Minibinder mutants against Pseudomonas inhibitor of vertebrate lysozyme (Ivy)

Target, Ivy: MRIHAIAAALLLGGALAAQAADRDAHLHPGELLSSDAGYRAAWQELVQEEQRLPDWLMNLSGPSTPMQAVESASDRFLVGQLCEAHNCFNQRLYLAFDWDKDNAYALYVQVPENLPEDRAPSEHASLRWLGEPDEEVRRLLEEQLRKDPNWF

Starting binder: MTEEERNDQEVAEGTREIVEARAASPVIDDAVRAEVEALIAAGDFDAAADRLKEAGKDDPEFMREFADGFNYLFMTVPMTPAQRRELREYIKTL

All structures and binding effects described here were computed rather than measured, and would need confirming by experiment.

1. With the binder swaps Phe74→Leu in helix 4 and Met79→Phe in the following loop, predicted binding appeared diminished. They exchanged a ring for a smaller aliphatic group and a flexible chain for a ring. Neither this mutant nor the starting design docked convincingly, so contacts offered no explanation. The starting design remained the baseline.

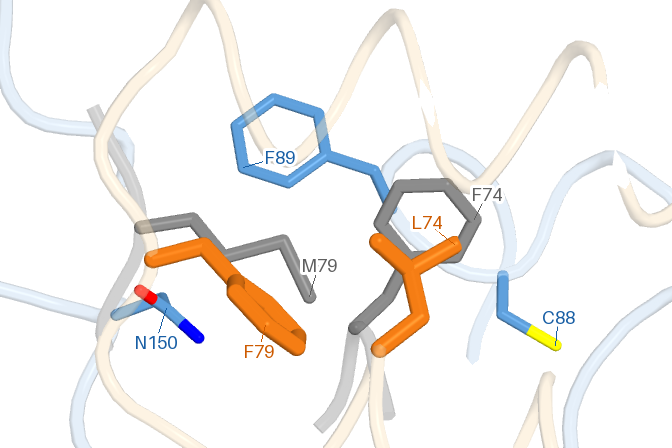
Phe74→Leu and Met79→Phe near target Cys88, Phe89 and Asn150, with old side chains gray, new ones orange and target residues blue. The close-ups each come from a single predicted structure, whose polar contacts are dashed; only those that persist from model to model count as bonds in the text.

2. Phe74→Arg, with Val77→Asp in the loop, was expected to weaken binding. Both swaps put charges in place of hydrophobic side chains, but without a reliable pose their effect could not be traced. Neither was kept.

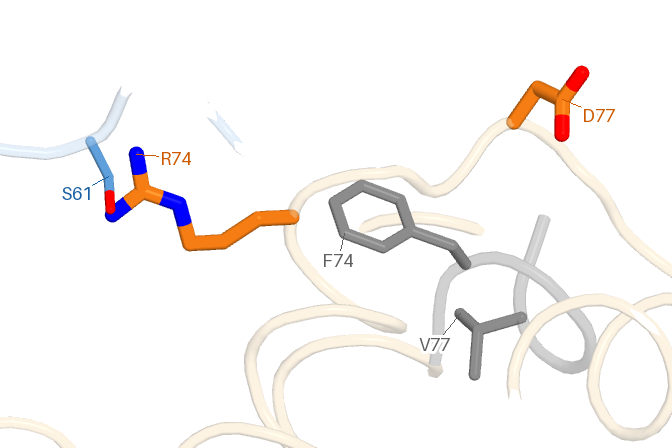
Phe74→Arg and Val77→Asp with target Ser61, the old binder overlaid on the new pose.

3. There was reason to expect that Asp68→Ala in helix 4, together with Phe74→Leu and Met79→Phe, made binding weaker. Removing a carboxylate did not rescue the earlier pair of swaps. The binder's placement stayed uncertain, and the baseline stood.

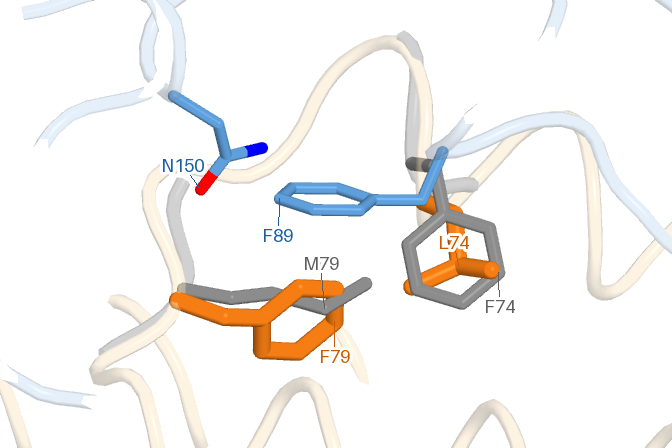
Phe74→Leu and Met79→Phe with target Phe89 and Asn150, the old binder overlaid on the new pose.

4. The mutant carrying Asp68→Asn and Phe74→Arg was predicted to bind less tightly than the baseline. Helix 4 became more positive, but again there were no dependable contacts to interpret. The swaps were dropped.

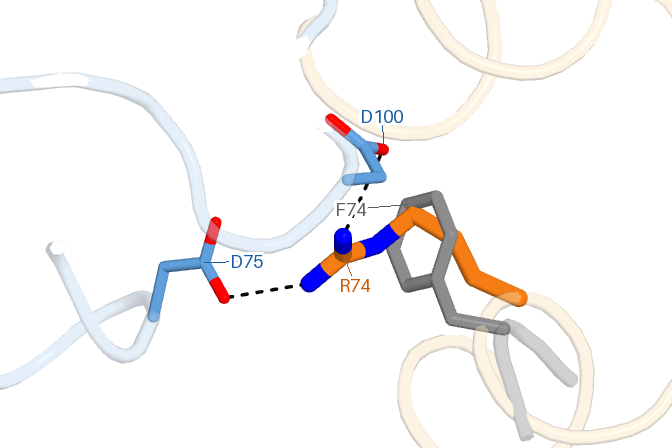
Phe74→Arg with target Asp75 and Asp100, the old binder overlaid on the new pose.

5. Lys92→Asp, in helix 5, was computed to be favorable for binding. A credible pose emerged, with Asp92 just grazing target His86. So slight a contact hardly explained the gain, although the charge reversal may have suited the histidine's surroundings. This mutant became the baseline.

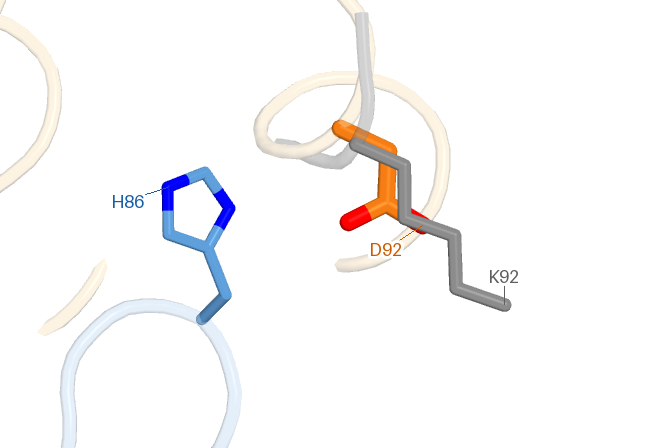
Lys92→Asp beside target His86.

6. Against the baseline, Pro78→Thr in the loop and Arg85→Leu in helix 5 were predicted to leave a far poorer binder. Pro78 had rested on target Pro149, and Arg85 had formed a salt bridge with target Glu117, which leucine could not supply. The mutant had no trustworthy pose and was discarded. The lost charge pair, a looser loop or both could have been responsible.

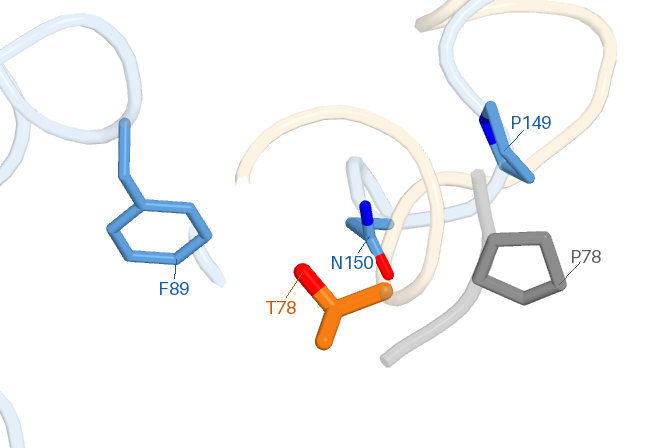
Pro78→Thr overlaid on the earlier pose, with target Phe89, Pro149 and Asn150.

7. In the presence of Phe74→Asn and the helix 5 swaps Arg85→Met and Ile91→Arg, modelled binding appeared greatly diminished. In the baseline, Phe74 lay against target Cys88 and Phe89, Arg85 paired with target Glu117, and Ile91 leaned on target His86. Giving up hydrophobic packing and a salt bridge together plausibly explained why the mutant could not be placed reliably. The baseline stood.

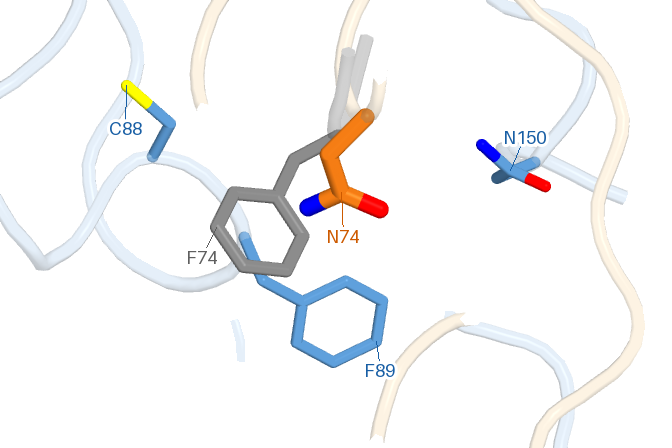
Phe74→Asn with target Cys88, Phe89 and Asn150.

8. Arg22→Met, in helix 1, was expected to leave binding about as it was. Arg22 had no persistent target contact, and Met22 only brushed target Ile3, although the pose shifted. The position seemed to contribute little, and the swap was not kept.

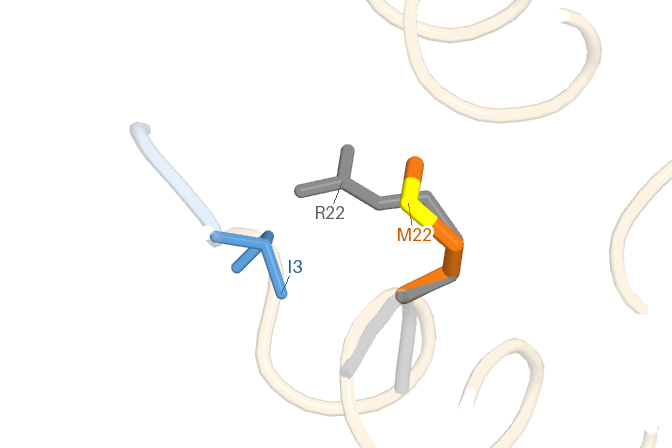
Arg22→Met near target Ile3.

9. There was reason to expect that Asn71→Asp and Tyr72→Gln, both in helix 4, made binding much stronger. Asp71 retained the packing on target Pro63 and Cys88 and the hydrogen bond to the target His86 backbone, but no longer packed on Ala85 or His86. Tyr72 had packed against and hydrogen-bonded to target Thr65 and Gln81, whereas Gln72 lay on target Pro63 and bonded to the backbone of target Ser64. The pose shifted, and binder Met75 gained contact with target Ser64 and Cys88. The slimmer glutamine may have let the helix seat better, but neither swap was tested alone. Both entered the baseline.

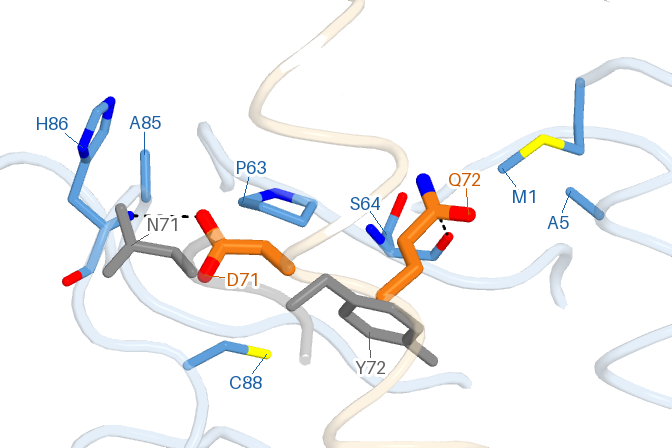
Asn71→Asp and Tyr72→Gln among target residues including Pro63, Ser64, His86 and Cys88.

10. The mutant with Met75→Val in helix 4 and Pro78→Trp in the loop was predicted to bind far less tightly. Met75 had nestled against target Ser64, Gln81, Cys83 and Cys88, and Pro78 against target Pro149. Short, branched valine probably lacked methionine's reach, while tryptophan may have crowded the loop. No convincing pose remained, and both swaps were dropped.

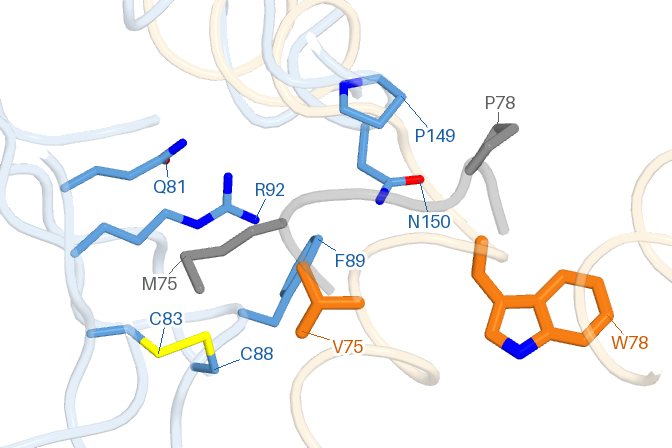
Met75→Val and Pro78→Trp overlaid on the earlier pose, with target residues including Gln81, Cys83, Cys88 and Pro149.

11. Phe74→Arg with Thr76→Ser, both in helix 4, was computed to be strongly unfavorable. Arg74 preserved the packing on target Cys88 and Phe89 and its own backbone's hydrogen bond to target Asn150, and even added a bond to the Cys88 backbone. However, it brought a positive charge close to target Arg92, and binder Arg88 lost its salt bridge with target Glu113. Position 76 skimmed target Pro149 either way, so charge repulsion seemed the likelier cause. The baseline stood.

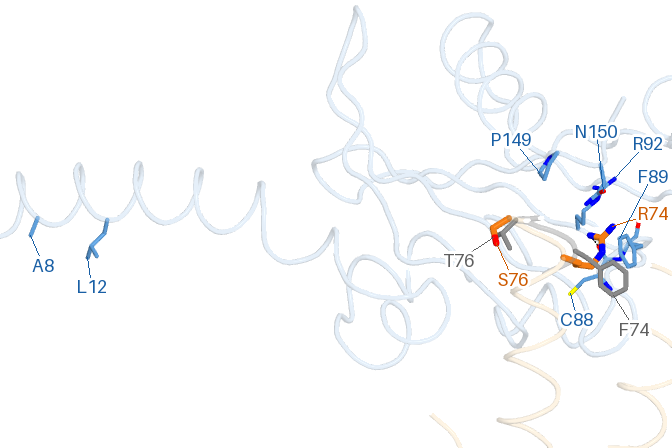
Phe74→Arg and Thr76→Ser with target residues including Cys88, Phe89, Arg92 and Pro149.

12. Against the baseline, Glu17→Gln in helix 1 and Gln72→Asp were predicted to leave a poorer binder. Position 17 made no lasting target contact in either form. Asp72 kept the hydrogen bond to the target Ser64 backbone but lost the packing on target Pro63, perhaps because it was too short. The pose moved, and binder Met75 came off target Cys88. Neither swap was kept.

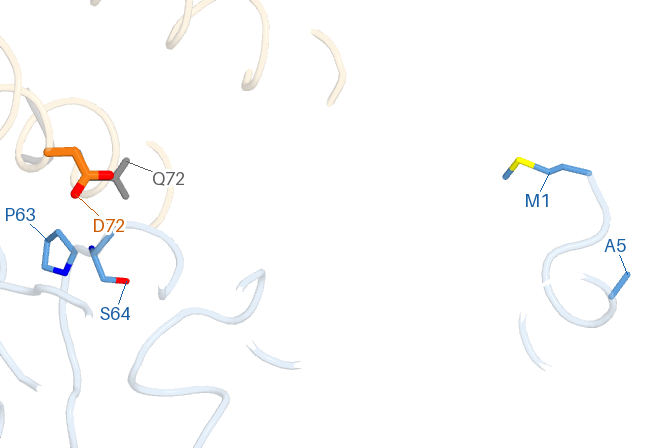
Gln72→Asp with target Met1, Ala5, Pro63 and Ser64.

13. In the presence of Asn7→Phe and Ala12→Arg in helix 1 and Pro78→Lys in the loop, predicted binding appeared enhanced. Positions 7 and 12 had no sustained target contact before or after, and Lys78 traded proline's packing on target Pro149 for glancing contact with Pro149 and Asn150. The gains lay elsewhere: binder Gln72 packed on target Ser64, Met75 reached target Leu82, and Asp92 hydrogen-bonded to target His86. The benefit was presumably indirect and could not be assigned to any one swap. All three entered the baseline.

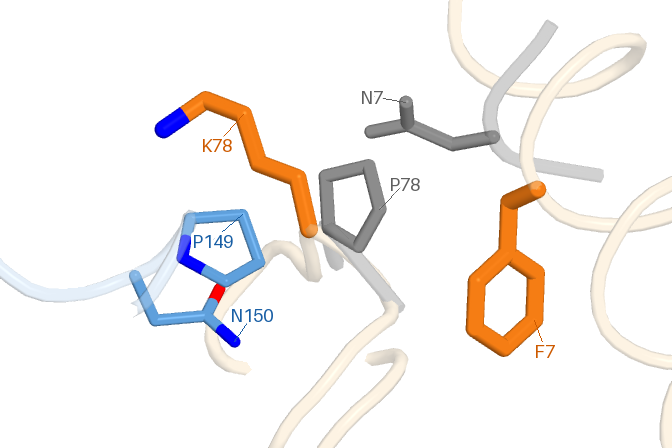
Pro78→Lys and Asn7→Phe, shown with target Pro149 and Asn150.

14. Arg85→Asn, Arg88→Ser and Asp92→Tyr, all in helix 5, were expected to weaken binding sharply. Arg85 had paired with target Glu117 and Arg88 with target Glu113. Arg88 had also hydrogen-bonded to target Asn87, Asn90 and the His86 backbone, while Asp92 bonded to that same histidine. The neutral replacements probably could not sustain this polar network. The mutant lacked a dependable pose and was discarded.

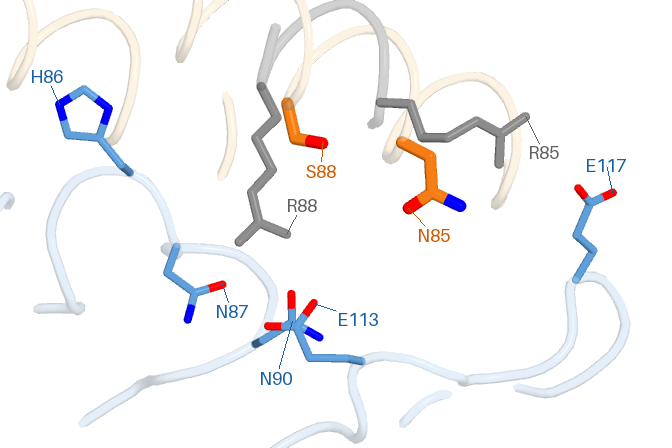
Arg88→Ser and Arg85→Asn overlaid on the earlier pose, with target His86, Asn87, Asn90, Glu113 and Glu117.

15. There was reason to expect that Gln72→Tyr, Lys78→Gln and the helix 5 swap Pro81→Tyr made binding weaker. Tyr72 added packing on target Thr65 but hydrogen-bonded to target Gln81 instead of the Ser64 backbone. Gln78 settled on target Pro149, and Tyr81 exchanged proline's packing on target Glu117 for a hydrogen bond to target Asn114. Binder Met75 moved from target Gln81 and Leu82 to Arg92 and Tyr94, and binder Arg85 lost its salt bridge to target Glu117. The new contacts apparently did not repay those losses, and the baseline stood.

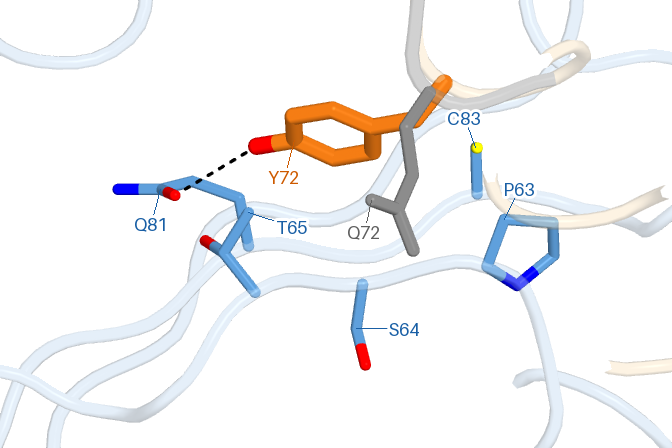
Gln72→Tyr with target Pro63, Ser64, Thr65, Gln81 and Cys83.

The best design was mutant 13, which carried Asn7→Phe, Ala12→Arg, Asn71→Asp, Tyr72→Gln, Pro78→Lys and Lys92→Asp. It was predicted to bind far better than the starting design, through a well-defined interface.

Final binder: MTEEERFDQEVREGTREIVEARAASPVIDDAVRAEVEALIAAGDFDAAADRLKEAGKDDPEFMREFADGFDQLFMTVKMTPAQRRELREYIDTL

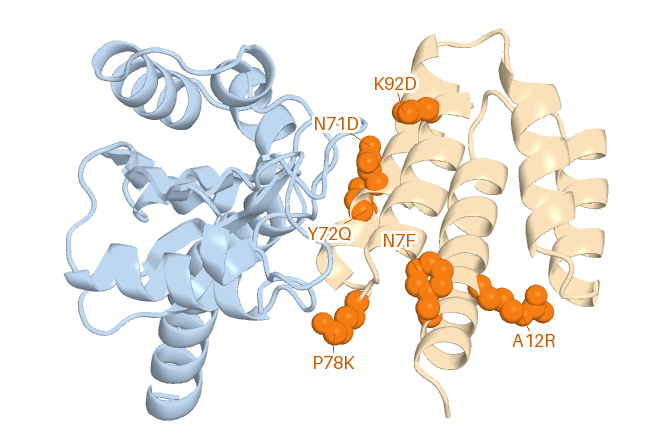
The final complex, with the target pale blue, the binder pale orange and side chains that differ from the start as orange spheres.

The predictions favored an interface carried by binder helices 4 and 5 and the loop between them. On helix 4, they favored a hydrophobic ring at 74 against target Cys88 and Phe89, and a long, flexible nonpolar chain at 75 against target Gln81 to Cys83 and Cys88. Beside these, binder Asp71 and Gln72 hydrogen-bonded to the target backbone and joined Asp68 in packing on target Pro63. The loop held target Asn150 through the backbones of Val77 and Met79.

On helix 5, the predictions favored arginines at 85 and 88 facing target Glu117 and Glu113, and aspartate rather than lysine at 92 beside target His86. Binder Pro81, Arg84 and Ile91 added packing on target Glu117, Phe89 and His86, respectively. The predictions disfavored a positive charge at 74 near target Arg92, a short side chain at 75, tyrosine or aspartate at 72, and loss of either salt bridge. Apart from the Lys92→Asp result, these preferences were inferred from modelled contacts and combined swaps.